# Changing a minibinder against kinase binding protein

The target is kinase binding protein, possibly a single domain of it.

Target sequence: MLLVFESQTHEAEKLIELLKKNGADAIFDESKTYGSNHISMALYQTVQAFKNKSNFADDFSLEYLIRLSGEKQISKALTFGVKNGSKRIGIIVDEEKKSNIINILGQPVAPGRYDKDFIIEYFEIVDIDNQIETEKKIFEKIALLNTKI

Starting binder sequence: SKEFDDEEKRDVQILLGELLHLGVSVKEIIKMVDEYEEGKISPKELIIKIENKFKELGSISESAQEILKKLRKKYIN

Predicted complex (target, then binder):
Amino acid sequence: MLLVFESQTHEAEKLIELLKKNGADAIFDESKTYGSNHISMALYQTVQAFKNKSNFADDFSLEYLIRLSGEKQISKALTFGVKNGSKRIGIIVDEEKKSNIINILGQPVAPGRYDKDFIIEYFEIVDIDNQIETEKKIFEKIALLNTKI
Amino acid sequence: SKEFDDEEKRDVQILLGELLHLGVSVKEIIKMVDEYEEGKISPKELIIKIENKFKELGSISESAQEILKKLRKKYIN
Repeated sequence: MLLVFESQTHEAEKLIELLKKNGADAIFDESKTYGSNHISMALYQTVQAFKNKSNFADDFSLEYLIRLSGEKQISKALTFGVKNGSKRIGIIVDEEKKSNIINILGQPVAPGRYDKDFIIEYFEIVDIDNQIETEKKIFEKIALLNTKI
Repeated sequence: SKEFDDEEKRDVQILLGELLHLGVSVKEIIKMVDEYEEGKISPKELIIKIENKFKELGSISESAQEILKKLRKKYIN
């Protein structure tokens, strides 16, 4: 399941390790996504990559960041990860382990707060308010990752 | 898969994403994908499973409703 948290992230590497130990399958900066469709396409692509042995990373969480970014370069993928100063933490976790994450991060919040300036610059968006065309461009980049070698 | 075209694969991923928002586990999503990829269920059967999950949750976005209308028209009707 997807959980989103508002946080004042100070020691991101320690937080990421703690979340992984407590069952987080993926940990990402939700503000750098273009919403639920982007989040979920990346998850499907990650599952498909491991099933087909076409994953770029051995770590599921890192592979998820690769699919969110549409780039196999680790430095680009990590821009979608949680860092010091991250305000919105996205977590993919099984329901059985949901309480472990809540114990660490507190009560979840509603998703859907985006960093428009980041999305425009990273994905080279012409008109961010055109949701259909913006999603199309992002999804084409993610889909092409499977055909780029 | 070979049975969904590229646009429809994207559409299916969008539907699975909304199910994650509504509390369907990653494990359940993987299971449906595995059944489809292994040939145990058809594209039609996958769409029906996704629809049934939305019915169980009692919630669906306008975006997901539009996607399901397109997929149902091609694969169910």

All structures and outcomes here are computed by a model that judges predicted interfaces, and none is measured.

## 1. Q13G and H21A

Problem: How does the starting binder fare with Q13G and H21A, which shrink two side chains in helix 1?

Solution: Predicted affinity falls, so the start remains the running best. Neither design has a reliable placement on the target, leaving no contacts to explain the difference.

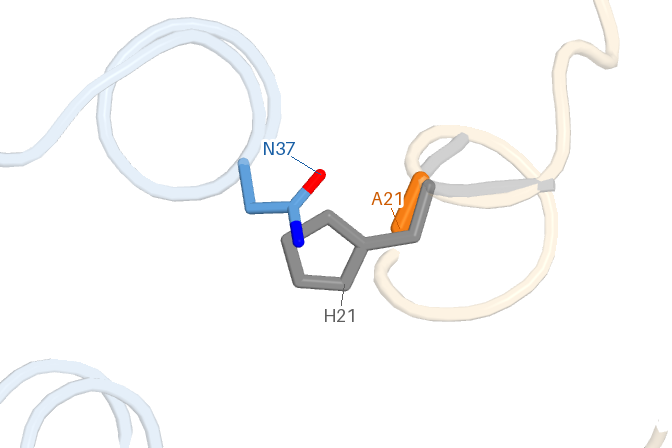
H21A near target N37, with the binders superimposed, the old side chain gray, the new one orange and target residues blue. These views use one predicted model apiece and draw its polar contacts as dashes; the text follows the consensus of the predictions, so the two can differ.

## 2. G23V

Problem: What happens when G23V puts a branched side chain in the loop after binder helix 1?

Solution: The mutant underperforms the start in silico. Its binding geometry is also uncertain, though valine may restrict a turn that glycine makes easily.

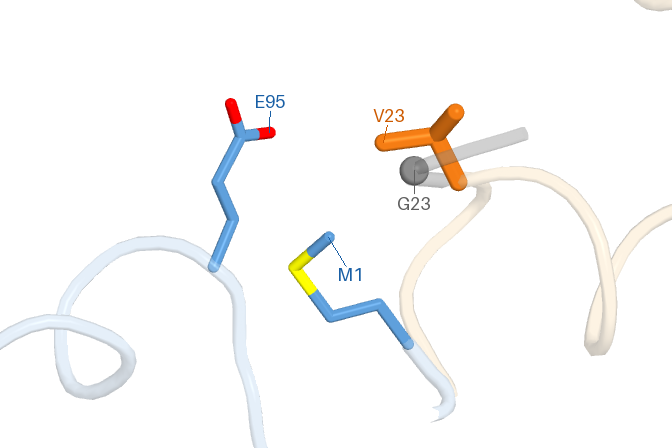
G23V with target M1 and E95.

## 3. L16N and S25W

Problem: L16N makes binder helix 1 more polar, and S25W adds bulk to the following loop. What results?

Solution: The calculation disfavors the pair relative to the start. No dependable interface emerges, but asparagine's low helix propensity could contribute.

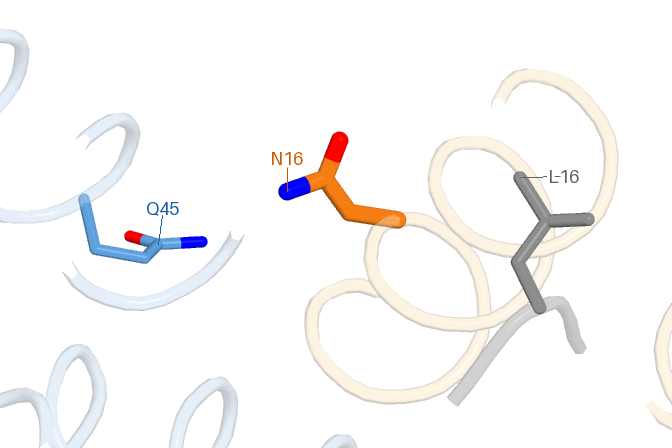
L16N on superimposed binders, near target Q45.

## 4. Q13G and V26T

Problem: How does Q13G in binder helix 1 fare alongside V26T, which adds a hydroxyl to helix 2?

Solution: This is a poorer predicted binder than the start. Glycine may loosen the helix, although there are no trustworthy contacts to consult.

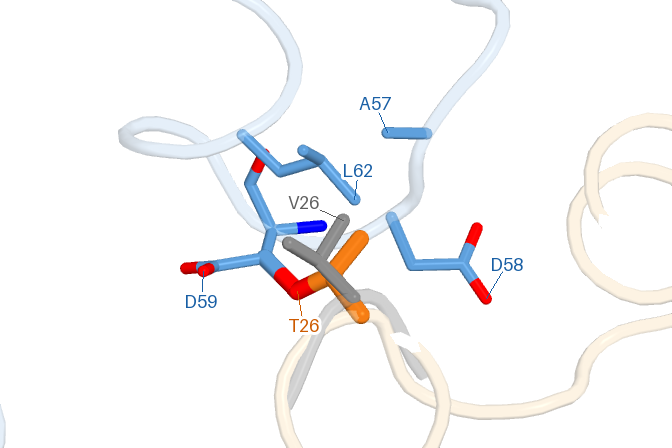
V26T on superimposed binders, with target A57, D58, D59 and L62.

## 5. R10H and S63D

Problem: R10H in helix 1 and S63D in helix 4 make the binder more negative. What is the effect?

Solution: Predicted affinity falls below that of the start. With the docking unresolved, no particular charge interaction can be blamed.

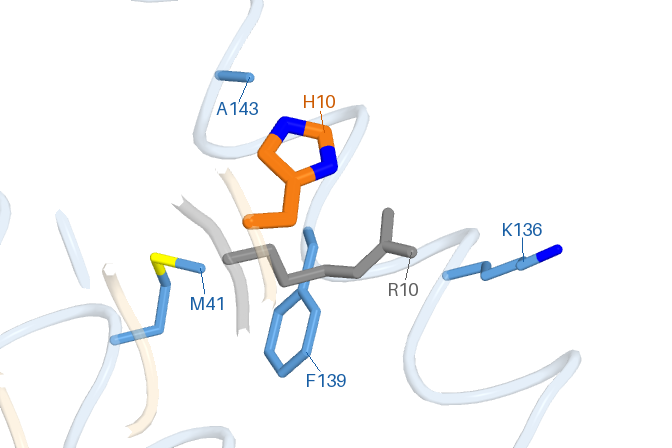
R10H with target M41, K136, F139 and A143.

## 6. I14Q and G17H

Problem: What follows when I14Q and G17H place polar groups on neighboring turns of binder helix 1?

Solution: The mutant underperforms the start in silico. Its placement is uncertain, so the loss of hydrophobic surface is only a possible cause.

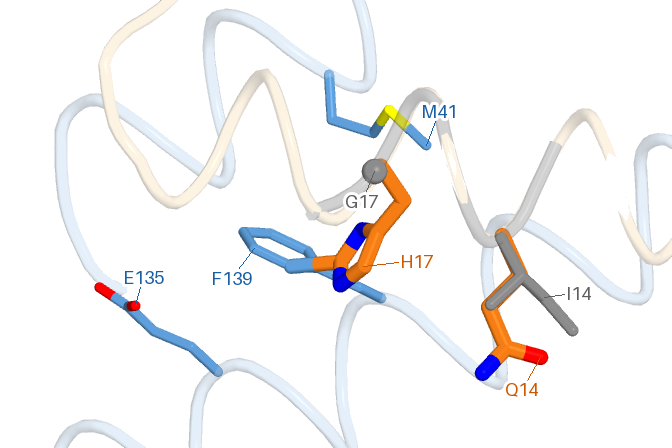
I14Q and G17H on superimposed binders, with target M41, E135 and F139.

## 7. I14Q and K27H

Problem: How does I14Q fare with K27H, which trades lysine for histidine in binder helix 2?

Solution: The calculation again favors the start, without settling on an interface. Suspicion falls on I14Q, shared with the previous mutant, but it is never tested alone.

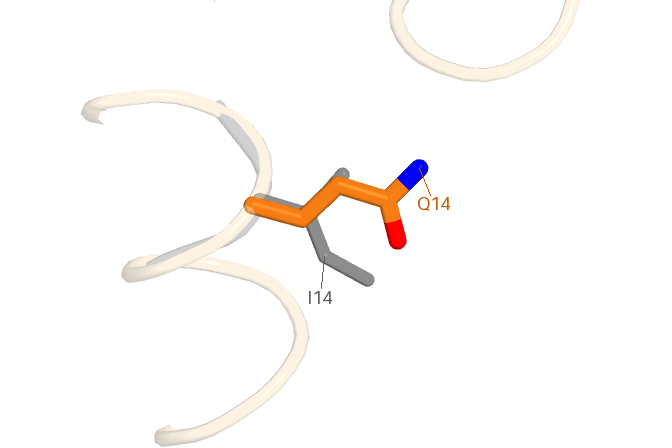
I14Q on superimposed binders, with no target residue close enough to draw.

## 8. Q13S and L20I

Problem: In binder helix 1, Q13S shortens a polar side chain and L20I reshapes a hydrophobic one. What happens?

Solution: Predicted affinity falls relative to the start. There are no reliable contacts, though both new residues generally suit helices less well than those they replace.

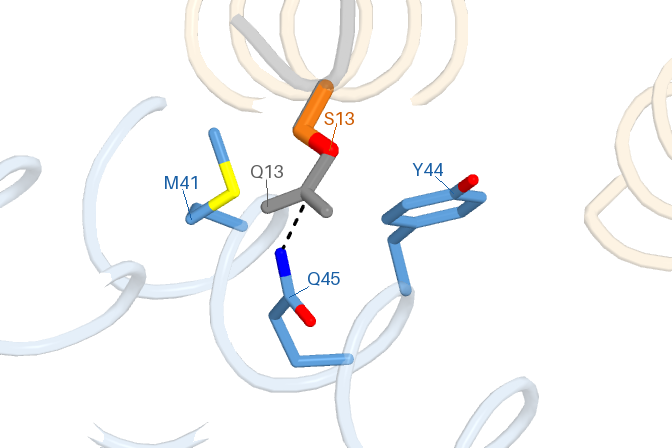
Q13S on superimposed binders, with target M41, Y44 and Q45.

## 9. L20Q and V33T

Problem: L20Q in binder helix 1 and V33T in helix 2 both turn hydrophobic residues polar. How does the mutant compare?

Solution: It is a poorer predicted binder than the start. Less nonpolar surface is available to bury, but the complex is too uncertain to confirm that explanation.

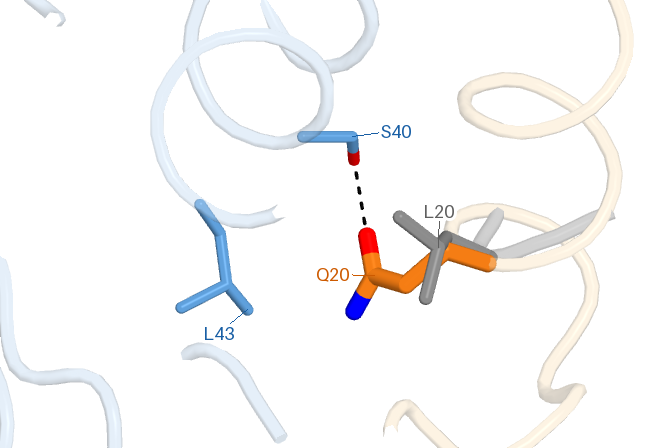
L20Q on superimposed binders, with target S40 and L43.

## 10. R10E and I14S

Problem: What comes of reversing a charge with R10E and introducing a small polar residue with I14S, both in binder helix 1?

Solution: The pair is disfavored by the calculation, and the start stays the running best. No credible binding arrangement shows why.

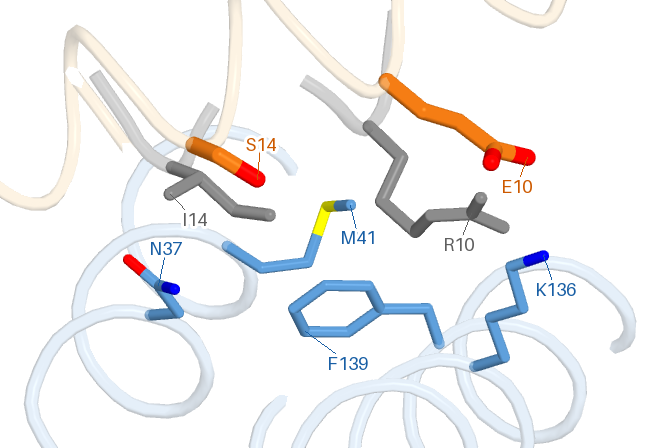
R10E and I14S with target N37, M41, K136 and F139.

## 11. I14Y and L20Y

Problem: How does the binder respond when I14Y and L20Y add aromatic rings to helix 1?

Solution: It underperforms the start in silico. The rings may be too bulky, although neither design is positioned firmly enough to tell.

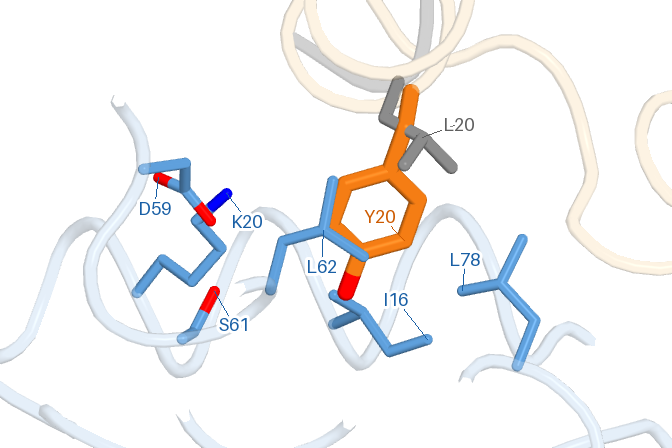
L20Y on superimposed binders, with target residues including I16, K20, D59 and L62.

## 12. I30L and V33G

Problem: In binder helix 2, I30L moves a branch away from the backbone and V33G removes a side chain. What results?

Solution: Predicted affinity rises, and both changes enter the running best. The binder now has a well-defined placement. Its L30 rests against target V47, Q48 and K51, while its G33 grazes target Y44 and I149.

Leucine plausibly suits the valine and the nonpolar stems of glutamine and lysine, and glycine may let the helix approach more closely. Either change could be responsible.

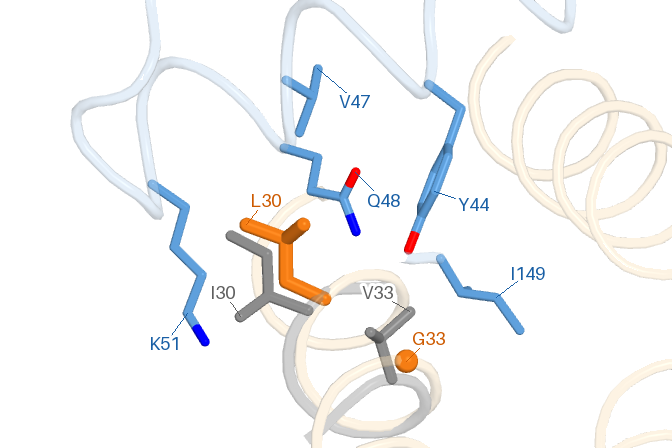
I30L and V33G on superimposed binders, with target Y44, V47, Q48, K51 and I149.

## 13. R10W

Problem: What happens when R10W replaces a positive charge in binder helix 1 with a large aromatic group?

Solution: The mutant outperforms the running best in silico and replaces it. Binder R10 lies against target M41, F139, E140 and A143, forming a salt bridge with E140. W10 keeps the packing with target M41, F139 and E140, adds K136, and gives up A143 and the bridge. Elsewhere, binder E37 loses contact with target I149.

This lone change earns the credit. The methionine and phenylalanine patch probably gains more from a broad ring than the interface loses with the ion pair.

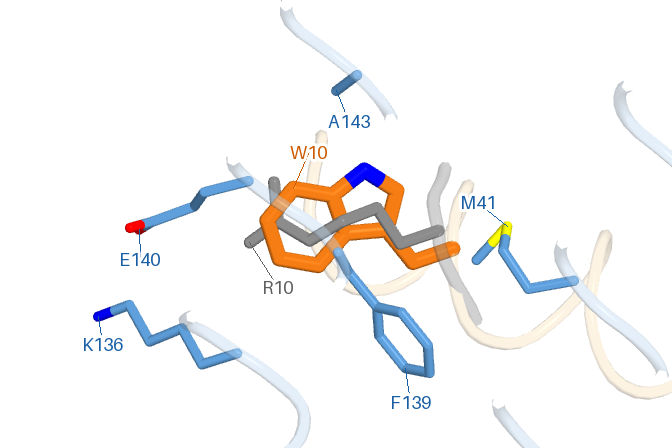
R10W with target M41, K136, F139, E140 and A143.

## 14. I14P and L30V

Problem: I14P introduces proline into binder helix 1, and L30V shortens a side chain in helix 2. What is the effect?

Solution: Predicted affinity falls sharply, and neither change is kept. In the running best, I14 meets target N37, M41 and F139, and L30 meets target V47 and K51. The mutant can no longer be placed reliably. Proline, lacking a backbone amide hydrogen, may disrupt the helix, and valine may not reach as far as leucine.

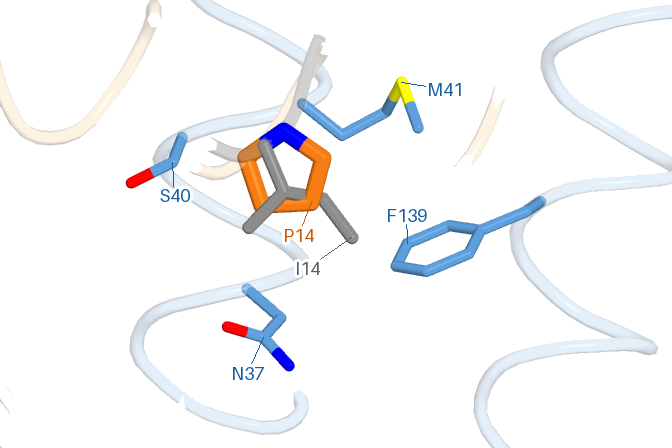
I14P on superimposed binders, with target N37, S40, M41 and F139.

## 15. H21Y and V26M

Problem: How do two enlargements fare, H21Y in binder helix 1 and V26M in helix 2?

Solution: The calculation strongly disfavors them, so the running best stands. Binder H21 touches target M1, L2 and S40, with a hydrogen bond to S40 and another between its backbone and that of L2. Y21 retains the interactions with target L2 and reaches I39, but loses M1 and S40. Binder M26 keeps the valine's contact with target V47 and adds D25 and F60.

New contacts do not guarantee a better fit, and either larger residue may be hard to accommodate.

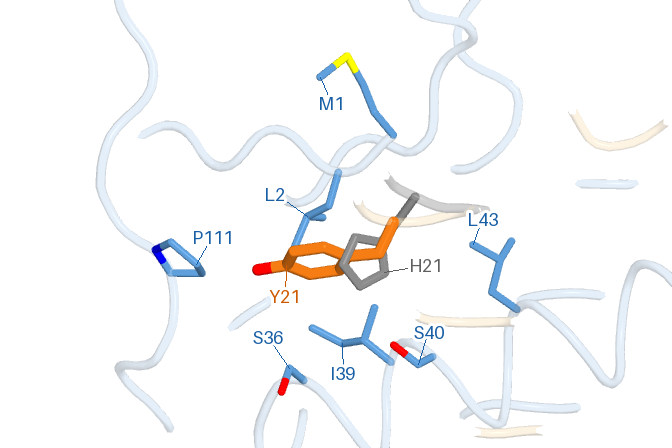
H21Y with target residues including M1, L2, I39 and S40.

## 16. H21L and G23N

Problem: H21L puts an aliphatic residue in binder helix 1, and G23N adds an amide to the adjoining loop. What follows?

Solution: The mutant is a far better predicted binder and becomes the running best. Binder L21 gives up histidine's hydrogen bond to target S40 and nestles against target M1, L43 and I92. Its backbone hydrogen bond shifts from target L2 to M1. Binder N23 only brushes target D94, E95 and E96, where G23 has no lasting contact.

Leucine's fit among hydrophobic side chains looks the likelier cause, but the changes are not tested separately.

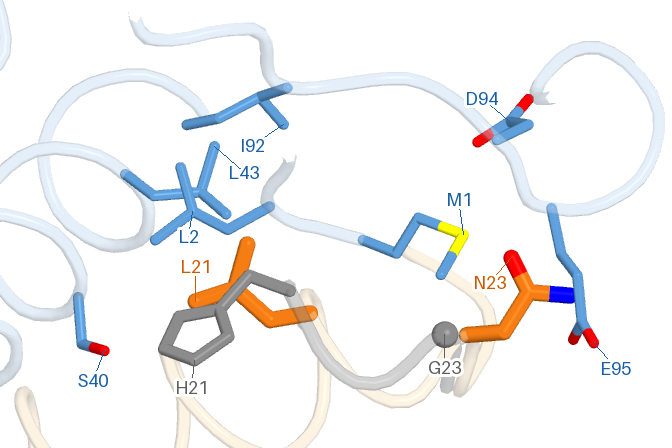
H21L and G23N with target M1, L2, S40, L43, I92, D94 and E95.

## 17. L16Y and E18A

Problem: In binder helix 1, L16Y adds a ring and E18A removes a negative charge. How does the mutant compare?

Solution: It underperforms the running best by a wide margin in silico and is dropped. Beforehand, binder L16 leans on target Y44, and binder E18 lightly touches target N37 and S40. Afterward, the binding geometry is uncertain. Tyrosine might crowd target Y44, but the lost glutamate could also matter.

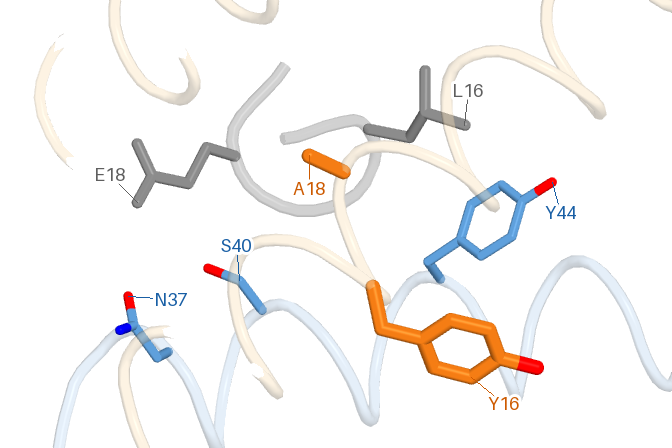
L16Y and E18A on superimposed binders, with target N37, S40 and Y44.

## 18. V12A and I14V

Problem: What happens when V12A and I14V trim two hydrophobic side chains in binder helix 1?

Solution: Predicted affinity rises over the running best, and both changes are kept. Binder position 12 has no persistent target contact with either residue. V14 retains isoleucine's contacts with target N37 and F139 but loses M41, as does binder Q13. Meanwhile, binder E7 gains packing against target K136, and binder W10 against target A143.

The helix may settle differently with the smaller valine, or benefit from alanine's high helix propensity.

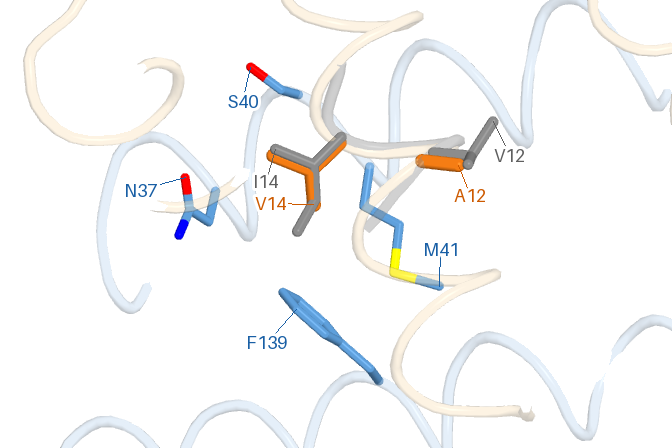
V12A and I14V with target N37, S40, M41 and F139.

## The final design

The overall best carries R10W, V12A, I14V, H21L, G23N, I30L and V33G. It is a far better predicted binder than the start, with a confidently modelled interface.

Final sequence: SKEFDDEEKWDAQVLLGELLLLNVSVKEILKMGDEYEEGKISPKELIIKIENKFKELGSISESAQEILKKLRKKYIN

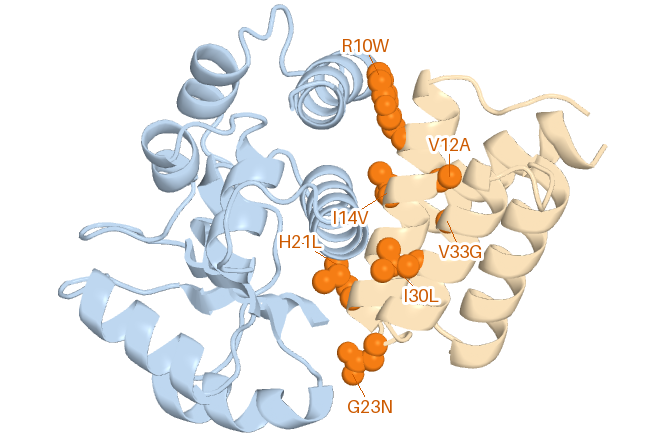
The final complex, with the target pale blue, the binder pale orange and side chains that differ from the start as orange spheres.

## What this target wants

The predictions favor a largely hydrophobic face on binder helices 1 and 2. The clearest preference is for tryptophan at position 10, against target M41 and F139. Paired changes support valine at 14 beside target N37 and F139, leucine at 21 among target M1, L2, L43 and I92, and leucine at 30 against target V47, Q48 and K51, accompanied by glycine at 33.

The binder's unchanged aliphatic residues L16, L20, V26 and I29 cover the patch formed by target L43, Y44 and V47. Polar groups complete the modelled interface: binder E7 and D34 form salt bridges with target K136 and K51, respectively, while binder Q13 and S63 form hydrogen bonds with target Q45 and N37.

On the binder, the predictions argue against valine at loop position 23. They also discourage proline or added glycine in helix 1, polar replacements at 14, 16 or 20, and tyrosine at 14, 16, 20 or 21, although these warnings rest on paired changes, mostly without a dependable structure.